Our target was a bacterial HTH LysR-type domain-containing protein, with this sequence: MEGLEIHCKVWLEREGKVVFGRGRLELLKGIQEYGSLAETARHLGMSYRAAWGRLKSSEDRLGLKLVEKVAGRGRGQRLNLTPLSQKLLQAFEELEQELTALLAARKARFDQHLDSLNNPIC

Our starting binder was a nanobody of 124 residues: QVKLEESGGGLVQAGGSLRLSCAASERTSSVSLMAWFRQAPGAEREFVAVIPMTTGKAYYADSVKGRFTISRDNAKVTVYLQMNNLKREDTAVYFCAVYRQPRGYDPPDYTKYWGQGTQVTVSS

Here is the predicted structure of the unmutated complex.
Amino acid sequence: MEGLEIHCKVWLEREGKVVFGRGRLELLKGIQEYGSLAETARHLGMSYRAAWGRLKSSEDRLGLKLVEKVAGRGRGQRLNLTPLSQKLLQAFEELEQELTALLAARKARFDQHLDSLNNPIC
Amino acid sequence: QVKLEESGGGLVQAGGSLRLSCAASERTSSVSLMAWFRQAPGAEREFVAVIPMTTGKAYYADSVKGRFTISRDNAKVTVYLQMNNLKREDTAVYFCAVYRQPRGYDPPDYTKYWGQGTQVTVSS
């Protein structure tokens, strides 16, 4: 099928609740770049409250911290990714890349299933 | 806009080899995967090979498996296609593609960029 593209969504769940997905991935990447949830939310077009809520819900559902303040450094503290969130970010990106690669490689087989519909028996 | 510079095409005898390369004008962290596609005259563009920039675990079309090898150089944001044991049916324009890291989250922006193509011609 010319012009069609295959895409997928992937997310992590625990006990039927979303724990991590692209939205949280973008939050972590922004915090890594800007050191600030407020700045990250602004770049993503998301309210601060929405960004915080998503981050907090992931931490609650994991039972682990994804971000941490730099302890004892005073006003204007930065947010850092925890070692867990750094590994999660890397693992999730690798998964997305491999799924995208697999879908690109399988498109031809998908089209073969449809070729008889597009090319009637003559 | 990502710029792609393809090279390495040309005329080669059947059974011969060529090595294609494609450099992207992009940071490594902004590129998700790179791929090669090809298009013979009068045919649709077809998948050849793809490599994720993080893992390097490549996938190939059945028609080129065992003869072609895709590889990457993350520092140069460059992908290569080593083509061995070339056949007449490999004659095509070969296009490099870059899949950028998706942006956004609902729905994500899955942006893909194409090179201008490089001609590979396999003679008998």

The site was mostly helical. One target helix presented Glu94 through Arg109, with small alanines among polar and charged neighbors. A second area lay around the target's Arg22 and Gly23, along with Leu44, Met46 and the loop residues His7 and Lys9. The nanobody met the helix with its framework and its CDR1 and CDR2 loops, and the second area with CDR3.

Numbering is sequential along each chain and follows no antibody scheme. All structures and binding effects here were computed, and none was measured at the bench. Each mutant was built on, and compared with, the best design so far, which I'll call the incumbent.

## Mutant 1: Y99D

We began in CDR3, where Tyr99 only grazed the target's Thr100 and Ala104. Adding Y99D was predicted to make little difference to binding, so the starting design remained the incumbent. The aspartate still brushed Thr100, suggesting that the ring had contributed little.

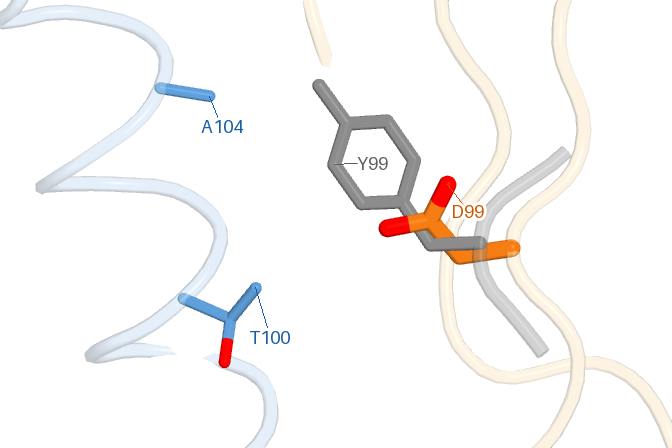
Y99D beside target Thr100 and Ala104, with the old side chain gray, the new one orange and target residues blue. Here and below, any dashes link polar atoms that lie close in one sampled model; the discussion ignores those that don't recur across predictions.

## Mutant 2: L33Q/T54F/Y59E

The binder's Leu33 rested on target Thr100 and Ala101, its Thr54 hydrogen-bonded to Gln97, and its Tyr59 covered Ala101, Leu102 and Ala105. In our computational screen, L33Q/T54F/Y59E was predicted to weaken binding greatly. No reliable pose emerged. Polar replacements may have suited this nonpolar patch poorly, but we couldn't single out one mutation.

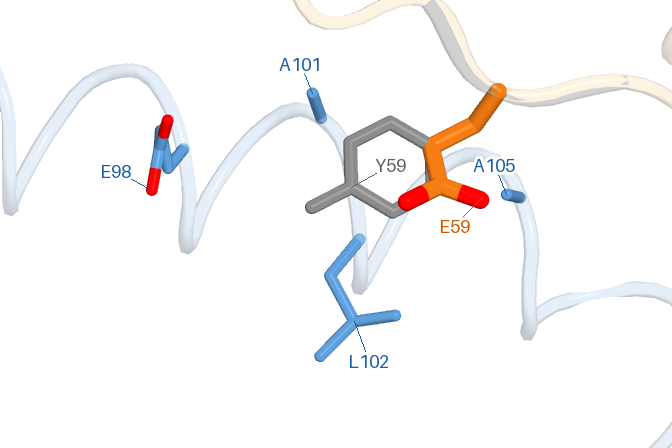
Y59E, laid onto the earlier design's pose, with target Glu98, Ala101, Leu102 and Ala105.

## Mutant 3: K57T/R103P

Binder Lys57 skimmed target Glu98, while binder Arg103 lightly met target Arg22 and Glu26. K57T/R103P left the modelled hold on the target far looser than the incumbent's, with no dependable placement. Those faint contacts don't explain such a drop, though proline could have distorted CDR3.

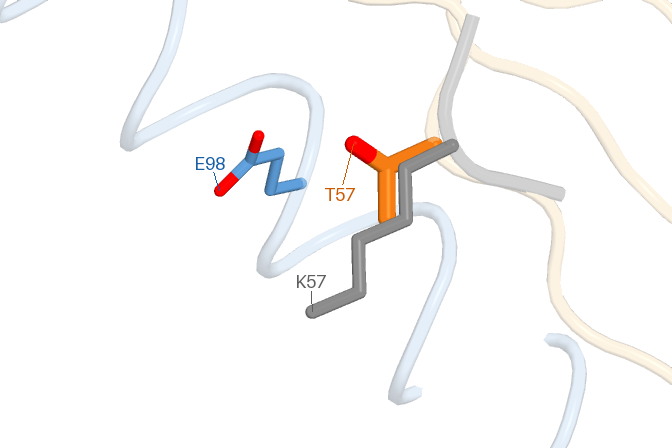
K57T next to target Glu98.

## Mutant 4: Y59F/Y105I/Y110D

Here three binder tyrosines changed: Tyr59 on the target helix, Tyr105 against target Arg22, Gly23 and Met46, and Tyr110 against target His7. The bottom line on Y59F/Y105I/Y110D was much poorer predicted binding. The complex was too uncertain to read, so any of the three could have been responsible.

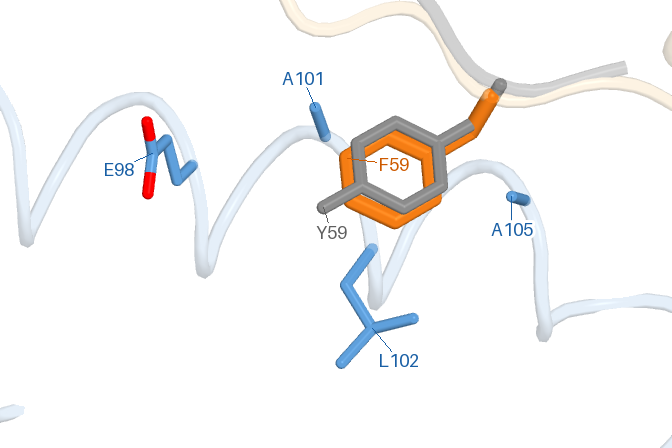
Y59F with target Glu98, Ala101, Leu102 and Ala105.

## Mutant 5: S32Q/Y99S/P102Y

The binder's Ser32 touched target Gln97, its Tyr99 grazed the helix, and its Pro102 lay against target Arg22 with a backbone hydrogen bond. S32Q/Y99S/P102Y was expected to lower affinity sharply. There was no trustworthy pose, but trading a rigid proline for a large ring may have unsettled the loop.

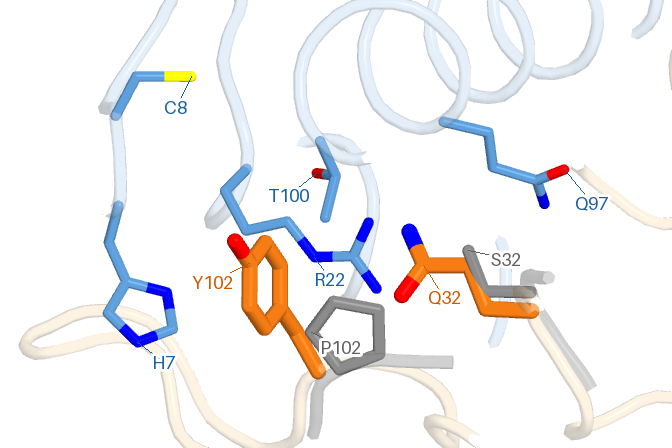
P102Y and S32Q among target His7, Cys8, Arg22, Gln97 and Thr100.

## Mutant 6: Y59F

Now Y59F came alone, removing the hydroxyl from the ring over target Ala101, Leu102 and Ala105. With this mutation, predicted binding was comparable, and the incumbent stayed. Phenylalanine kept the same partners, so the hydroxyl looked dispensable. That pointed to the CDR3 mutations, or the combination, as the trouble in mutant 4.

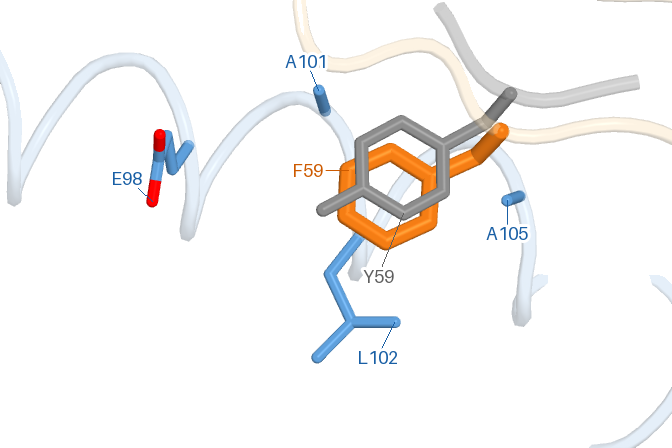
Y59F against target Glu98, Ala101, Leu102 and Ala105.

## Mutant 7: Y105T

Next, a small threonine replaced the binder ring that lay on target Arg22, Gly23 and Met46. Adding Y105T was predicted to make binding weaker. Threonine kept Arg22 and Gly23 but lost Met46, suggesting that this position needed more nonpolar reach.

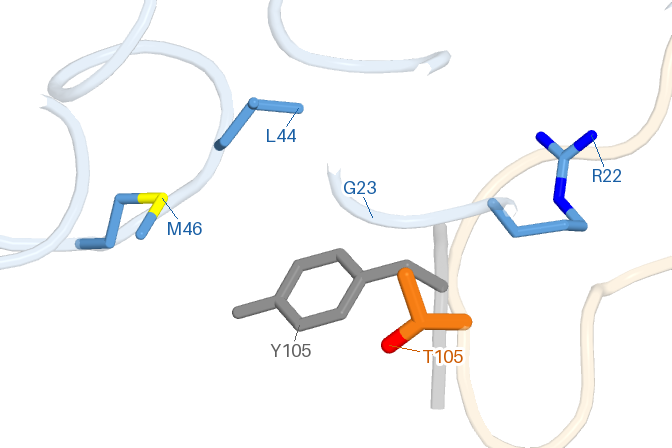
Y105T near target Arg22, Gly23, Leu44 and Met46.

## Mutant 8: G104S/Y105L/P107Y

The same binder tyrosine changed along with Gly104, whose backbone hydrogen-bonded to target Arg22, and Pro107, which had no lasting contact. In the screen, G104S/Y105L/P107Y was predicted to strengthen binding, and this mutant became the incumbent.

The binder's Ser104 kept the Arg22 bond. Its Leu105 nestled against target Gly23, Glu26 and Leu44 and made a backbone-to-backbone hydrogen bond with Gly23, while its Tyr107 met target Lys9. Leucine plausibly supplied the reach that threonine lacked, but the credit belonged to the set.

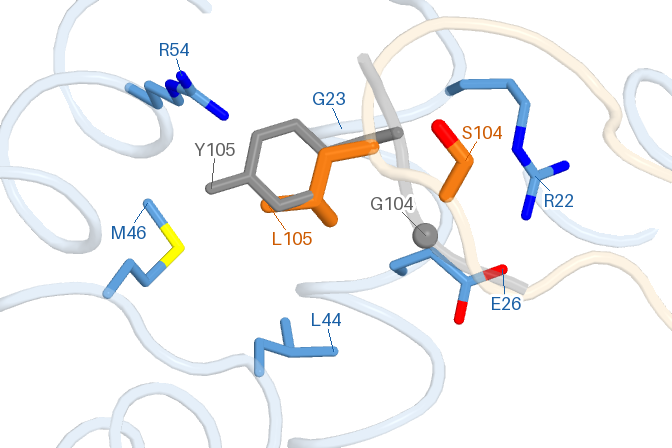
Y105L and G104S with target Arg22, Gly23, Glu26, Leu44, Met46 and Arg54.

## Mutant 9: S32N/Y59W/Y107K

In the new incumbent, Ser32 touched target Gln97, Tyr59 covered target Glu98, Ala101 and Leu102, and Tyr107 leaned on target Lys9. S32N/Y59W/Y107K left the computed hold looser. Asparagine and tryptophan kept the old contacts, the latter adding Ala105, but the new lysine left Lys9 and only brushed target Arg22. A positive charge may have been unwelcome beside those basic residues.

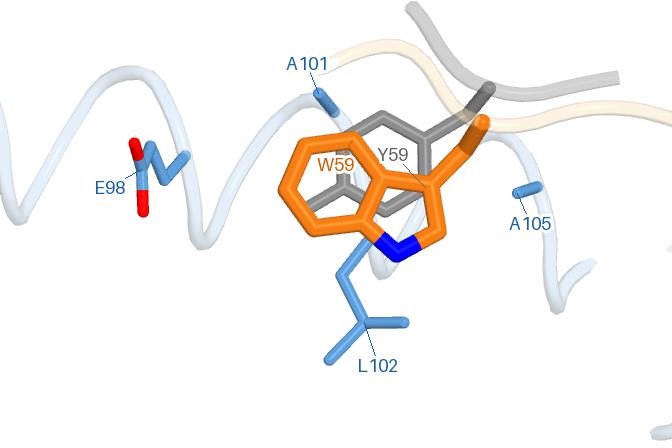
Y59W over target Glu98, Ala101, Leu102 and Ala105.

## Mutant 10: L33A/Y59W/L105Y

Tryptophan again replaced binder Tyr59 on the helix. Alongside it, the binder lost Leu33, on target Gln97, Thr100 and Ala101, and Leu105, on target Gly23, Glu26 and Leu44. The verdict on L33A/Y59W/L105Y was far poorer predicted binding.

The pose shifted. Tryptophan stayed on the helix, but alanine hardly reached Ala101, and the restored tyrosine sat against target Lys9 and Arg22, hydrogen-bonding to Glu96. Binder Asp62 also lost its salt bridge to target Arg109. The leucines may have helped keep the nanobody seated.

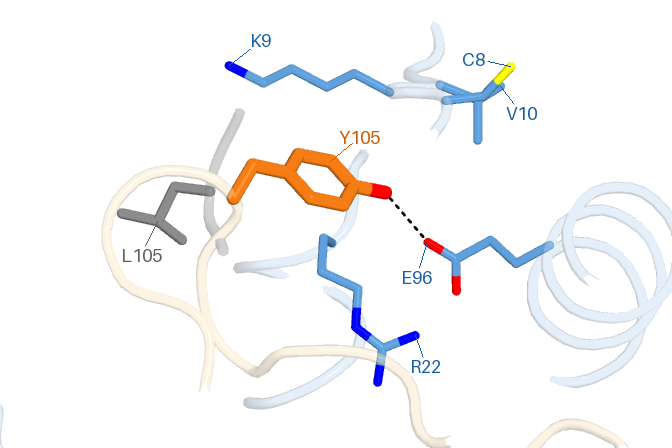
L105Y, with the old binder laid onto the new pose, by target Cys8, Lys9, Val10, Arg22 and Glu96.

## Mutant 11: Y59D/S104V

This pair altered binder Tyr59, on the helix, and binder Ser104, bonded through its backbone to target Arg22. Y59D/S104V was expected to lower affinity greatly, and no convincing complex formed. An aspartate near target Glu98 could have been repelled, or branched valine could have strained CDR3.

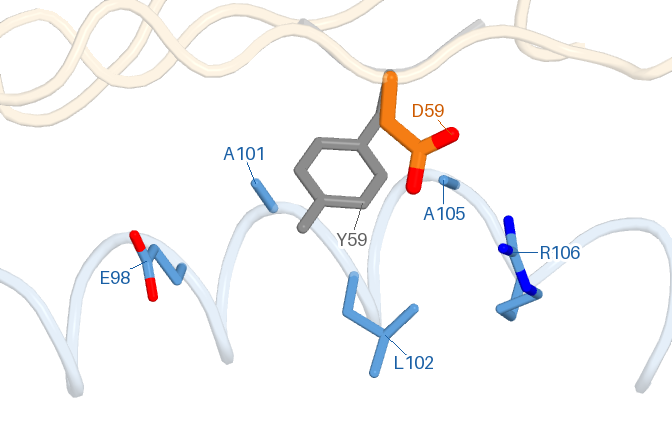
Y59D with target Glu98, Ala101, Leu102, Ala105 and Arg106.

## Mutant 12: S32G/M53F/D106L

The binder's Ser32 touched target Gln97, its Met53 grazed that residue, and its Asp106 skimmed target Lys9 and Arg22. With S32G/M53F/D106L in place, binding was predicted to be poorer. Glycine and phenylalanine scarcely met Gln97, and leucine found no stable partner. CDR3 also lost backbone hydrogen bonds to target Arg22 and Gly23, which may explain the decline.

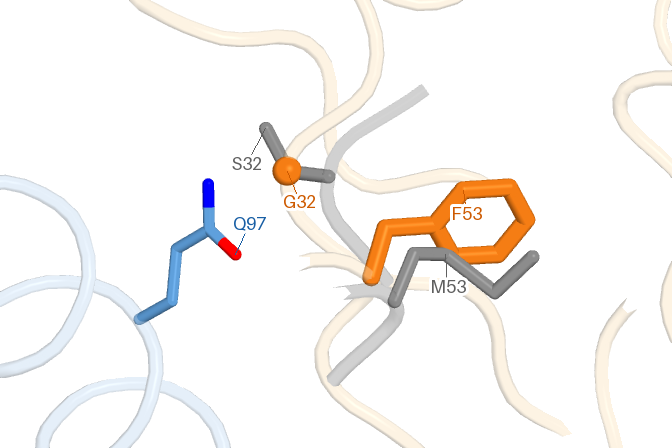
S32G and M53F around target Gln97.

## Mutant 13: L33Y/D106R

Binder Leu33, on target Gln97, Thr100 and Ala101, grew larger, while binder Asp106, near target Lys9 and Arg22, reversed its charge. Adding L33Y/D106R was predicted to make binding much weaker. The pose was unresolved, leaving crowding at the helix and repulsion between positive charges as plausible causes.

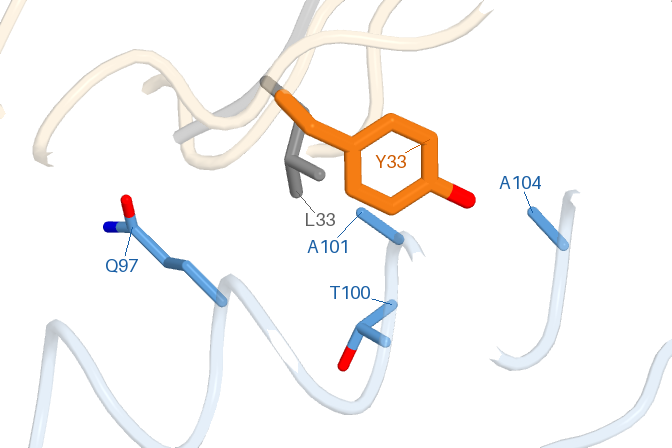
L33Y facing target Gln97, Thr100, Ala101 and Ala104.

## Mutant 14: T54R/Y107D

Binder Thr54 hydrogen-bonded to target Gln97, and binder Tyr107 lay along target Lys9. Our screen predicted that T54R/Y107D would weaken binding severely, and gave no reliable pose. You might have expected new salt bridges from these charges, but the arginine's bulk or the missing ring may have mattered more.

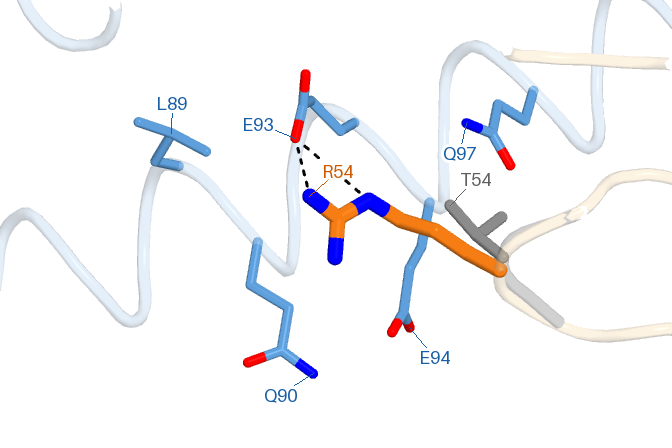
T54R with target Leu89, Gln90, Glu93, Glu94 and Gln97.

## Mutant 15: S32E

This time binder Ser32, against target Gln97, changed alone. S32E left the predicted grip looser than the incumbent's. Glutamate still touched Gln97, and binder Arg103 gained a salt bridge to target Glu26. However, the binder's Pro102 no longer pressed on target Arg22, and its Leu105 lost the bond to Gly23. The longer, charged side chain may have disturbed CDR3 indirectly.

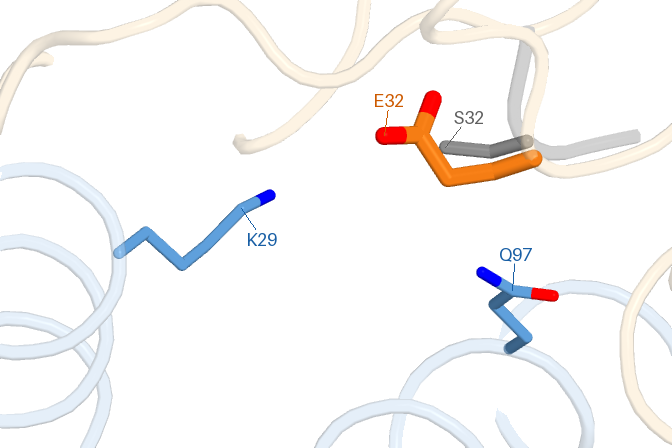
S32E near target Lys29 and Gln97.

## Mutant 16: P52V

In CDR2, Pro52 sat against target Gln97 and Ala101. The bottom line on P52V was improved predicted binding, making this the incumbent. Valine contacted target Gln97 and Glu98, while binder Leu105 gained target Met46 and binder Tyr107 gained target His7. Binder Thr54 loosened its contact with Gln97, so releasing proline's constraint may have traded a local interaction for a better overall fit.

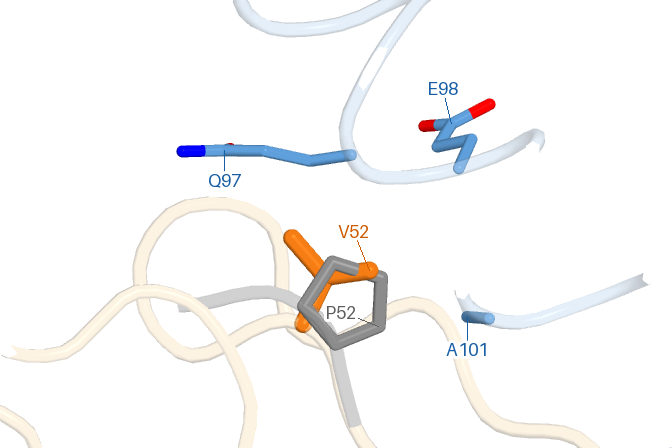
P52V beside target Gln97, Glu98 and Ala101.

## Mutant 17: L33S/Y59V/S104Q

The binder's Leu33 and Tyr59 covered the helix around target Ala101, and its Ser104 bonded to target Arg22. L33S/Y59V/S104Q was expected to cut affinity steeply. The binder couldn't be placed with confidence, perhaps because shrinking both helix contacts removed too much nonpolar surface.

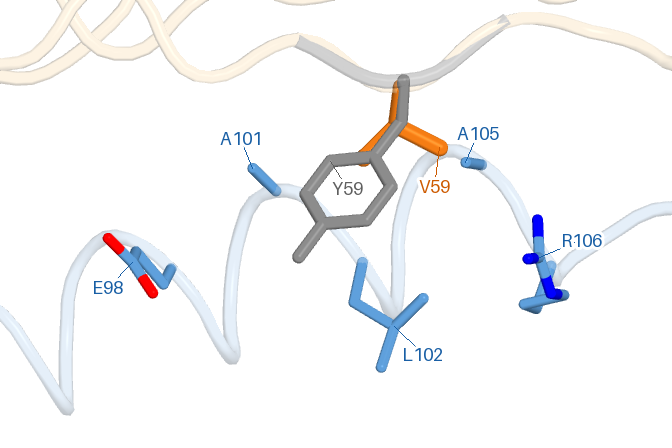
Y59V, laid onto the earlier design's pose, with target Glu98, Ala101, Leu102, Ala105 and Arg106.

## Mutant 18: T54A/Q101P

Binder Thr54 still hydrogen-bonded to target Gln97, and binder Gln101 just reached target Lys29. With T54A/Q101P, binding was predicted to be better, and this mutant took over as incumbent. Alanine merely grazed Gln97, as proline did Lys29, so the contacts didn't explain the gain. Proline may have stiffened CDR3 usefully, but neither mutation was tested alone.

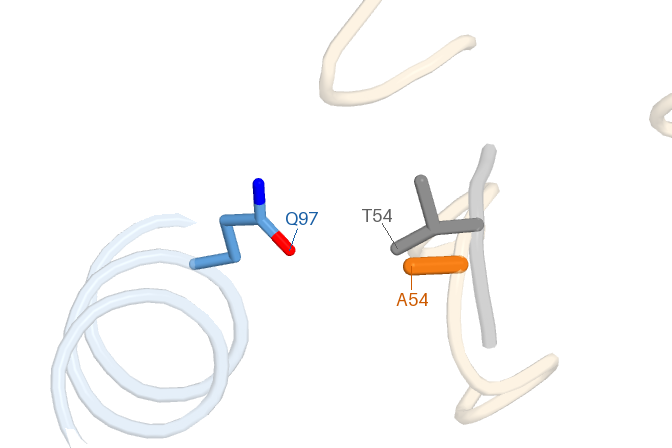
T54A next to target Gln97.

## What the predictions favored

That last incumbent was the overall best, with far better predicted binding than the start and a confidently modelled interface. It carried P52V/T54A/Q101P/G104S/Y105L/P107Y: QVKLEESGGGLVQAGGSLRLSCAASERTSSVSLMAWFRQAPGAEREFVAVIVMATGKAYYADSVKGRFTISRDNAKVTVYLQMNNLKREDTAVYFCAVYRPPRSLDYPDYTKYWGQGTQVTVSS

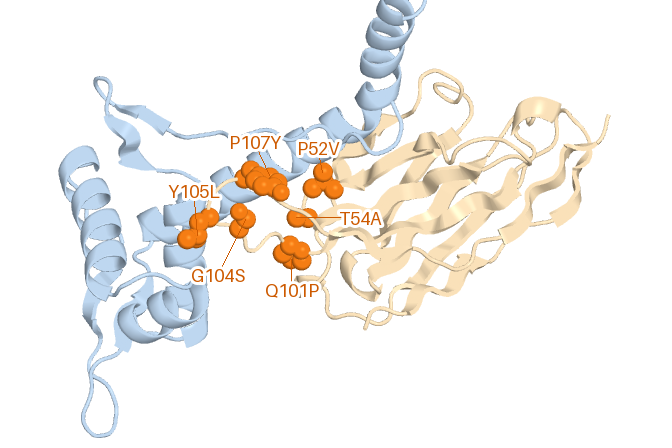
The final complex, with the target pale blue, the binder pale orange and side chains that differ from the start as orange spheres.

So what did this target want? Along its helix, the predictions favored nonpolar cover for Ala101, Ala104 and Ala105, supplied by the binder's Leu33, Phe47, Val50 and a ring at 59, where tyrosine and phenylalanine served about equally. Beside target Gln97, they preferred valine to proline at binder position 52 and serine to glutamate at 32. Binder Asp62 added a salt bridge to target Arg109.

In CDR3, they favored Pro102 and the Ser104 backbone against target Arg22, a leucine at 105 reaching toward target Leu44, and a tyrosine at 107 against target His7 and Lys9. The residues at 104, 105 and 107 earned their place as a group, as did the binder's Ala54 and Pro101.

As for what to avoid, a short threonine at binder position 105 lowered predicted binding. So did every mutant that replaced Leu33, removed the ring at 59, put bulk at 54 or placed a charge at 107, although those mutations always came with others and their individual costs remained uncertain.